# Nanobody variants against a Trm112p-like protein

Target, a eukaryotic Trm112p-like protein: MRLMTHNFLLCNVAVRNRVDFSTVEMRLEEREDDFNREFILKLIKKIDWAAFRSGAADIGYTIPETLPSDLNDEVLKNIHHALLELEVMSGKLVCRHCGREYVIEQGIPNMLLREDEV

Starting nanobody, numbered sequentially along the chain: QVQLVESGGGLVQAGGSLRLSCAASGSISSLGLMGWYRQAPGKERELVAAIIIGGGTDYADSVKGRFTISRDNAKNTVYLQMNSLKPEDTAVYYCNFMDIEGFSGSEGEFDYWGKGTPVTVSS

Backbone model:
Amino acid sequence: MRLMTHNFLLCNVAVRNRVDFSTVEMRLEEREDDFNREFILKLIKKIDWAAFRSGAADIGYTIPETLPSDLNDEVLKNIHHALLELEVMSGKLVCRHCGREYVIEQGIPNMLLREDEV
Amino acid sequence: QVQLVESGGGLVQAGGSLRLSCAASGSISSLGLMGWYRQAPGKERELVAAIIIGGGTDYADSVKGRFTISRDNAKNTVYLQMNSLKPEDTAVYYCNFMDIEGFSGSEGEFDYWGKGTPVTVSS
């Protein structure tokens, strides 16, 4: 699971609430992905920067408090690396409001609810 | 390939209502960002409302409480209900889909736009 995906995930029980990474038994992998300047420029206009910074901190990556005003290639490549090239392969997401846990296995968060939870 | 078709725009008097529709066709990822943007003459395109797969919504401050974004997954359609319309809401309204989960740097298109539907609010 990439931070790009995390930025748009919400709890399926406590609707509209963010989910956070648990650091317990989290497995993180890095992988290369081709840098696409236009994609990054468009993506950063749509993401919640505070949620991006919070998710990055949970996985041990430091993001500036605010989006830099100078969007040079060094800055954009750092954003690209954090959003697309860091993958949580196993671990948990935890809702800030209700505490519901969502398991991550093989890089895929299980957001499905049981019948008794719907 | 994703195609987006907007409808429901037109001329309305201030205080009136319109409902915009955006029908999506083609293969759509289960995780993506859909929304409405608008562009008034001589201005930058701005976010109006967005909705994500989990149902989370975001609104521009200028439309909060007046506009409501919703989605019908069975029809692959996103709606914008616009109430209490003001002359400053006059713009071309564009539907957008950004493919988040399916994107790789080597992939083709990821940012899809409709042709736009004009909205004119007369005083």
């Amino acid at each position: 699971m990439r931070l790009m995906t995390h930025n748009f995930l919400l709890c399926n029980v406590a609707v509209r609430n963010r989910v956070d990474f648990s650091t317990v038994e989290m497995r993180l992998e890095e992988r290369e992905d081709d840098f696409n300047r236009e994609f990054i420029l468009k993506l950063i206009k749509k993401i919640d920067w505070a949620a991006f910074r919070s998710g990055a901190a949970d996985i041990g990556y430091t993001i500036p408090e605010t989006l830099p005003s100078d969007l040079n290639d060094e800055v954009l490549k750092n954003i690209h690396h954090a959003l697309l090239e860091l993958e949580v392969m196993s671990g948990k997401l935890v809702c800030r409001h209700c505490g519901r846990e969502y398991v991550i296995e093989q890089g895929i968060p299980n957001m499905l609810l049981r019948e008794d939870e719907v | 390939q994703v195609q987006l078709v907007e409808s429901g725009g037109g001329l309305v008097q201030a205080g009136g209502s319109l409902r915009l529709s955006c029908a999506a066709s083609g293969s759509i990822s289960s995780l993506g960002l859909m929304g409405w943007y608008r562009q008034a003459p001589g201005k930058e395109r701005e976010l109006v409302a967005a909705i994500i797969i989990g149902g989370g919504t975001d609104y521009a401050d200028s439309v909060k409480g007046r506009f409501t974004i919703s989605r019908d997954n069975a029809k692959n359609t996103v709606y914008l209900q616009m109430n209490s319309l003001k002359p400053e809401d006059t713009a071309v309204y564009y539907c957008n889909f950004m493919d988040i989960e399916g994107f790789s740097g080597s992939e083709g298109e990821f940012d899809y736009w409709g042709k736009g539907t004009p909205v004119t609010v007369s005083s």

All structures and outcomes here are computed predictions, not measurements.

## 1. N96E

The starting nanobody is the first template. Its CDR3 residue Asn96 hydrogen-bonds to target Lys46. N96E is predicted to be neutral for binding, so the template stays. Glu96 forms a salt bridge with Lys46 while binder Asp111 loses its own, probably an even trade.

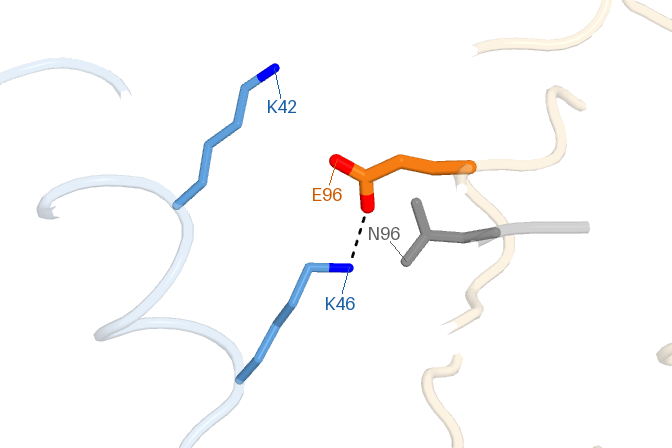
N96E beside target Lys42 and Lys46, with the old side chain gray, the new one orange and target residues blue. The close-ups each come from a single predicted structure, whose polar contacts are dashed; the discussion ignores those that don't recur across predictions.

## 2. D111E

Asp111 in CDR3 rests against target Lys42 and forms salt bridges with it and Lys46. Swapping in D111E is expected to make a stronger binder, and this mutant becomes the template. Glu111 keeps both bridges, and framework Tyr37 gains a hydrogen bond to Lys46. The longer acid may meet the lysines more comfortably.

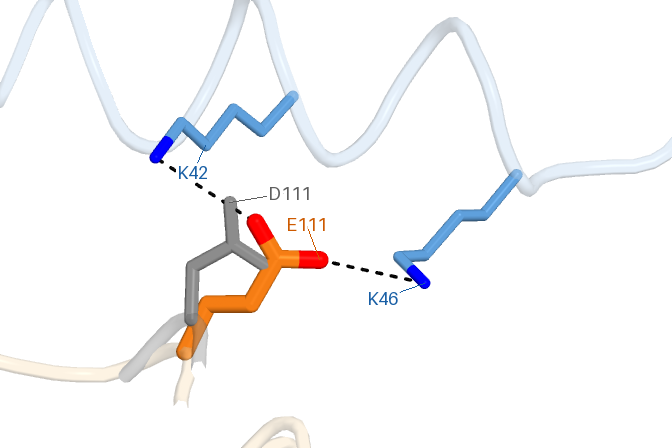
D111E with target Lys42 and Lys46.

## 3. I52L+I53L

In CDR2, Ile52 touches target Phe8 and Leu10, and Ile53 touches target Thr5, Phe8 and Leu9. As I read the prediction, I52L+I53L is a gain for binding, and both changes carry forward.

The binder repositions, bringing Leu52 against target Asn12 and Val15, and Leu53 against target Met111. The backbone of binder Gly55 and Gly56 now hydrogen-bonds to Asn12, which may outweigh the lost Tyr37 bond.

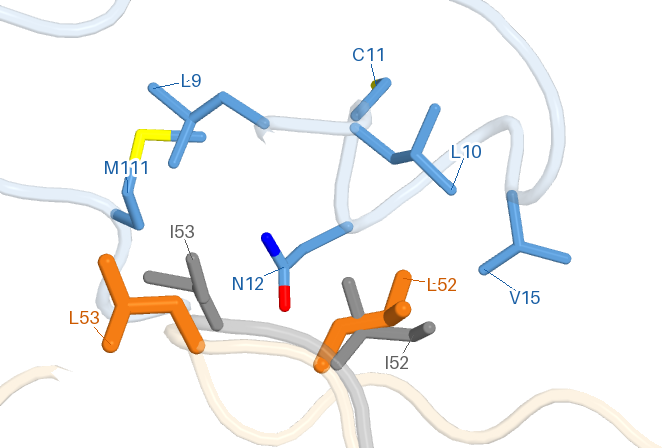
I52L+I53L near target Asn12, Val15 and Met111, with the old binder overlaid on the new pose.

## 4. G54N+G56N

Both CDR2 glycines make backbone hydrogen bonds to target Asn12. The predicted affinity conferred by G54N+G56N trails far behind the template's, and the pair is dropped.

In a shifted pose, binder Asn54 meets target Leu9 and Met111, while Asn56 only grazes target Leu10 and Asn12. Binder Leu52 and Leu53 lose their partners, suggesting that this loop arrangement cannot accommodate both added side chains.

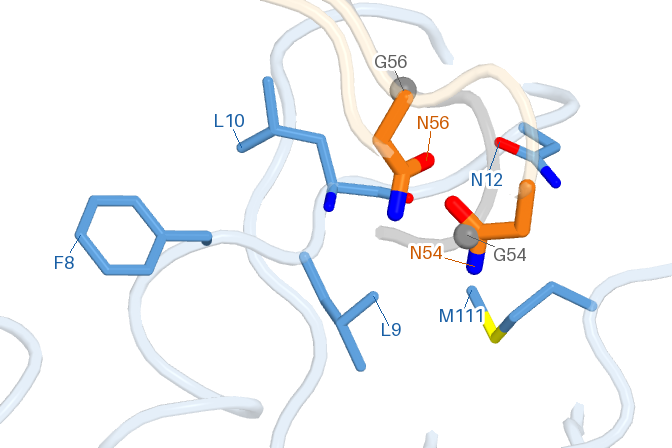
G54N+G56N near target Leu9, Leu10, Asn12 and Met111, with the old binder overlaid on the new pose.

## 5. L52R+I100T

Binder Leu52 touches target Asn12 and Val15. Ile100 in CDR3 contacts target Thr5 and Phe8, with a backbone hydrogen bond to Thr5. Under L52R+I100T, the computed affinity moves downward, so the template stands.

Arg52 lies against target Leu10, and Thr100 retains the hydrogen bond and the Phe8 contact. Binder Gly54 and Gly55 lose their bonds to Asn12, a plausible cost, though neither change is tested alone.

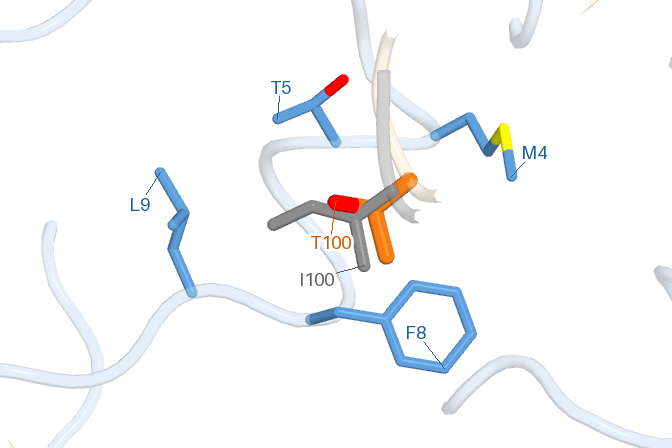
I100T with target Met4, Thr5, Phe8 and Leu9.

## 6. N96E

In this template, binder Asn96 has no consistent target contact. N96E is predicted to be strongly unfavorable for binding and is not kept.

Glu96 again pairs with target Lys46, but now the binder moves and its Leu52 and Leu53 lose their contacts. The bridge seems to come at the expense of other interactions, a higher price here than in the starting design.

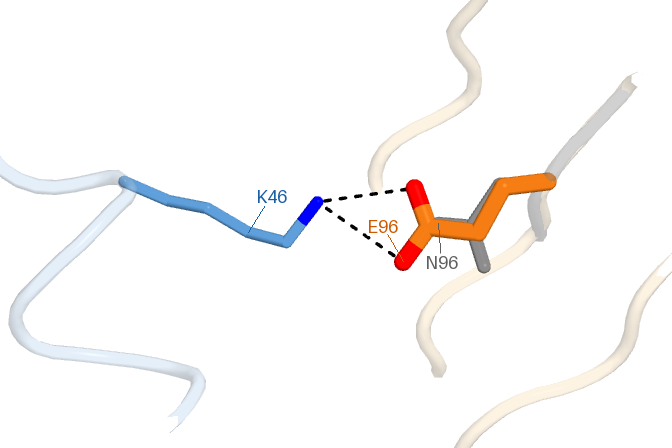
N96E and target Lys46, with the old binder overlaid on the new pose.

## 7. G56R

Binder Gly56 bonds through its backbone to target Asn12. Swapping in G56R is expected to leave a weaker binder, so glycine stays. Arg56 reaches target Leu10 in an altered pose but sits near target Arg18. Charge repulsion and the displacement of the CDR2 leucines probably both contribute.

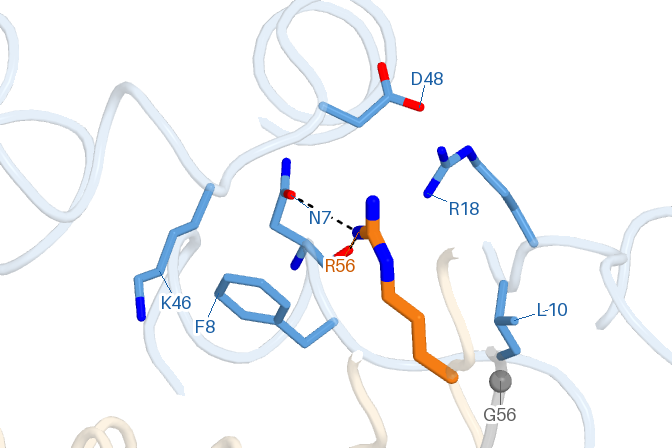
G56R near target Phe8, Leu10 and Arg18, with the old binder overlaid on the new pose.

## 8. L53I+G54Y+G108N

Binder Leu53 touches target Met111, while Gly54 and CDR3 Gly108 make backbone hydrogen bonds to target Asn12 and Lys42, respectively. The way I see it, L53I+G54Y+G108N is a predicted gain for binding, and it becomes the template.

The pose changes: Tyr54 covers target Leu9, Pro109 and Met111, and Ile53 returns to target Thr5 and Phe8. Binder Leu33 and Leu52 also meet Phe8, Tyr37 regains target Lys46, and Asn108 finds no lasting partner. An aromatic ring on a hydrophobic patch is a plausible benefit, but the three changes cannot be separated here.

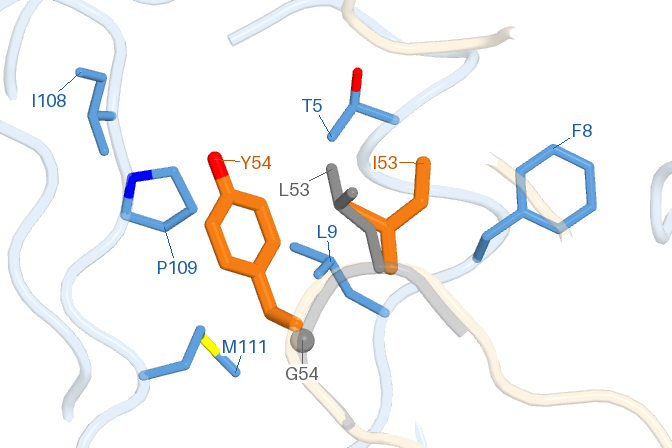
L53I+G54Y near target Phe8, Leu9, Pro109 and Met111, with the old binder overlaid on the new pose.

## 9. D99S

Asp99 in CDR3 only brushes target Phe39. The modelled affinity conferred by D99S exceeds that of the template, and the change is adopted. Ser99 is equally peripheral. Binder Leu33 gains contact with target Lys46, and binder Glu101 loses a backbone bond to target Arg2. These contacts do not explain the improvement.

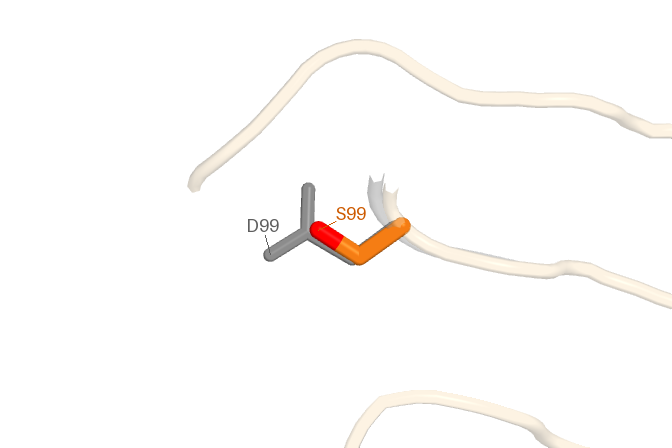
D99S, with no target residue near enough to draw.

## 10. Y54F+S104D+F110Y

Binder Tyr54 covers target Leu9, Pro109 and Met111. In CDR3, Ser104 hydrogen-bonds to target Asp33, and Phe110 lies against target Glu38, Phe39 and Lys42. Under Y54F+S104D+F110Y, predicted affinity moves sharply downward, and the mutant is discarded.

No reliable pose emerges, so explanations are tentative. Asp104 may repel Asp33, or the Tyr110 hydroxyl may fit poorly.

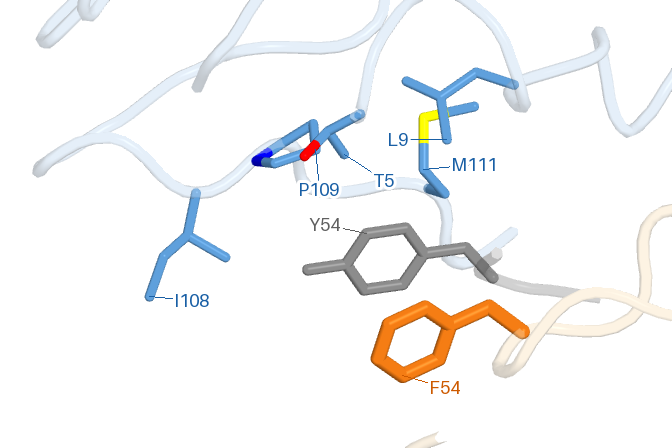
Y54F superimposed on the template's pose, near target Leu9, Pro109 and Met111.

## 11. L33T+Y54N+S104T

Leu33 in CDR1 touches target Phe8 and Lys46. Binder Tyr54 occupies the patch around target Pro109, and Ser104 bonds to target Asp33. L33T+Y54N+S104T is computed to be highly unfavorable for binding, so the template stays.

The mutant cannot be placed with confidence. Replacing two large side chains with smaller polar ones may remove too much hydrophobic contact.

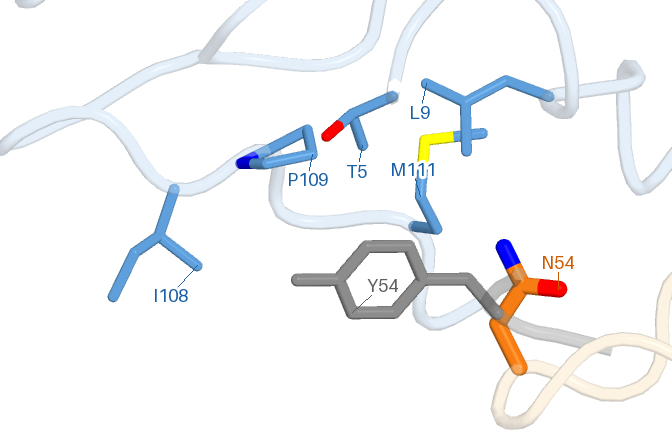
Y54N superimposed on the template's pose, near target Leu9, Pro109 and Met111.

## 12. I53L+S99D+E107D

Binder Ile53 touches target Thr5, Phe8 and Leu9, with a backbone-to-backbone hydrogen bond to Phe8. In CDR3, Ser99 grazes target Phe39, and the Glu107 backbone bonds to target Asn36. Swapping in I53L+S99D+E107D is predicted to give a stronger binder, which becomes the template.

Those backbone bonds persist, but Leu53 leaves Leu9, and binder Phe103 and Ser104 lose hydrogen bonds to target Arg2 and Asp33, respectively. The contacts offer no clear reason for the gain, which comes despite reversing D99S.

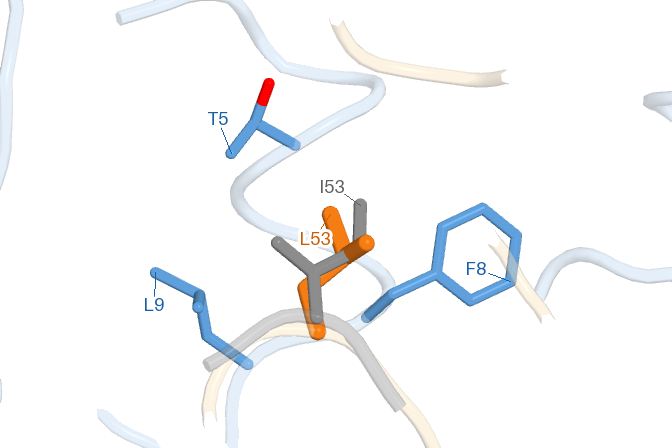
I53L with target Thr5, Phe8 and Leu9.

## 13. Y54F

Binder Tyr54 still rests on target Leu9, Pro109 and Met111. As I read the prediction, Y54F is a non-event for binding, and tyrosine stays.

Phe54 keeps the same partners, and binder Glu101 gains a salt bridge to target Arg2. The hydroxyl appears dispensable, which points to S104D or F110Y as the likelier trouble in mutant 10.

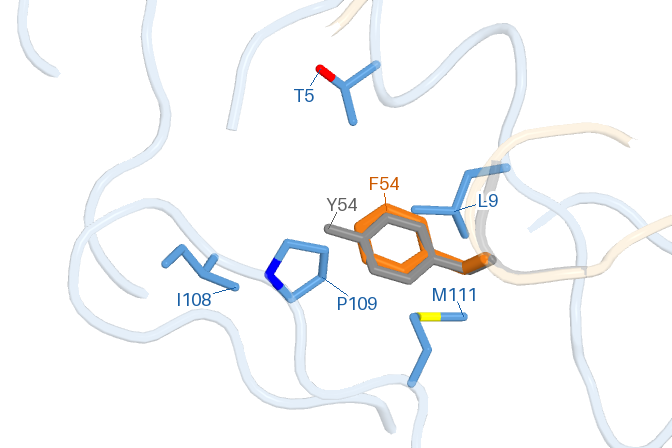
Y54F with target Leu9, Pro109 and Met111.

## 14. Y54L

Leucine replaces the binder's Tyr54 ring, which spans target Leu9, Pro109 and Met111. The predicted affinity conferred by Y54L falls far short of the template's, and the change is dropped. Leu54 retains Leu9 and Met111 but misses Pro109, suggesting that this patch needs the reach and flat face of an aromatic ring.

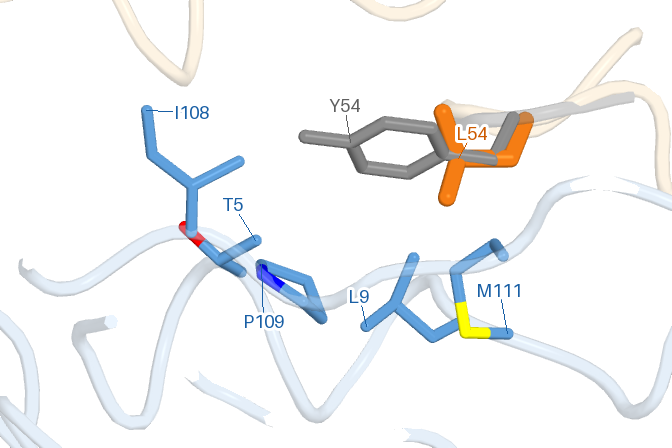
Y54L with target Leu9, Pro109 and Met111.

## 15. F110L

Binder Phe110 sits against Glu38, Phe39 and Lys42 on a target helix. Under F110L, the computed affinity drops steeply, so phenylalanine stays.

Leu110 instead meets target Phe39, Leu43 and Lys46 as the binder shifts. New bonds form to target Asn12 and Arg16, but binder Tyr37, Leu52 and Leu53 lose target Lys46, Phe8 and Thr5, respectively. The ring probably holds the binder in register along the helix.

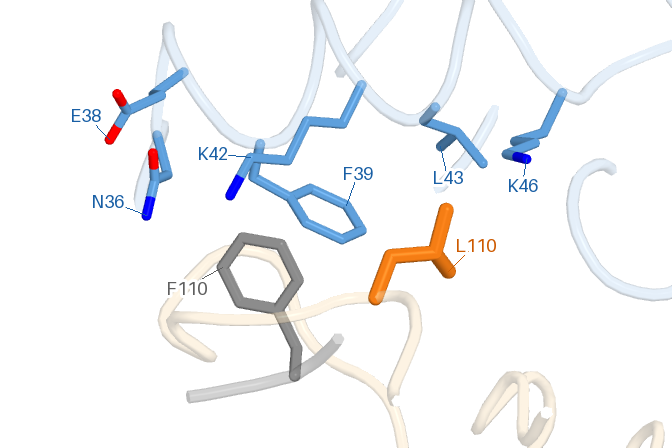
F110L near target Glu38, Phe39, Lys42, Leu43 and Lys46, with the old binder overlaid on the new pose.

## What the target wants

The best design is mutant 12, which differs from the start by I52L+I53L+G54Y+E107D+G108N+D111E. It is predicted to bind far better than the starting nanobody, with a confidently modelled interface.

Final sequence: QVQLVESGGGLVQAGGSLRLSCAASGSISSLGLMGWYRQAPGKERELVAAILLYGGTDYADSVKGRFTISRDNAKNTVYLQMNSLKPEDTAVYYCNFMDIEGFSGSDNEFEYWGKGTPVTVSS

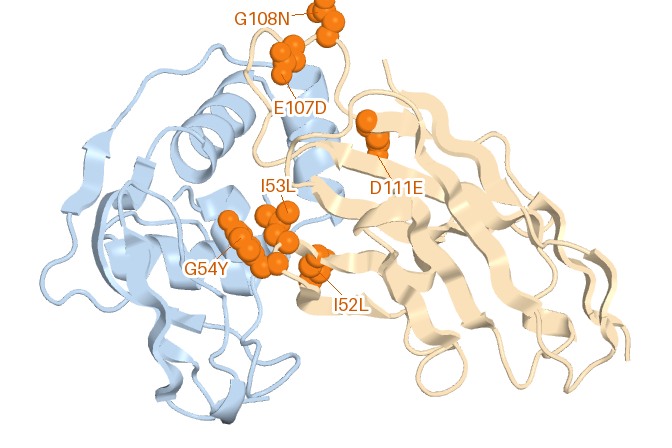
The final complex, with the target pale blue, the binder pale orange and side chains that differ from the start as orange spheres.

The predictions favor aromatic rings at two binder positions: tyrosine or phenylalanine at 54, over target Leu9, Pro109 and Met111, and phenylalanine at 110, against the helix bearing target Phe39. Binder Met98 and Phe103 also contact Phe39, though neither is varied. Aliphatic side chains at binder positions 33, 52, 53 and 100 surround target Phe8.

For target Lys42 and Lys46, the predictions prefer glutamate over aspartate at binder position 111, with binder Tyr37 and Asn96 hydrogen-bonding to Lys46.

They disfavor leucine at binder position 54 or 110 and arginine at 56, and an extra acid at 96 is neutral at best. Polar replacements at 33, 52 and 100 also look risky, although they appear only alongside other changes.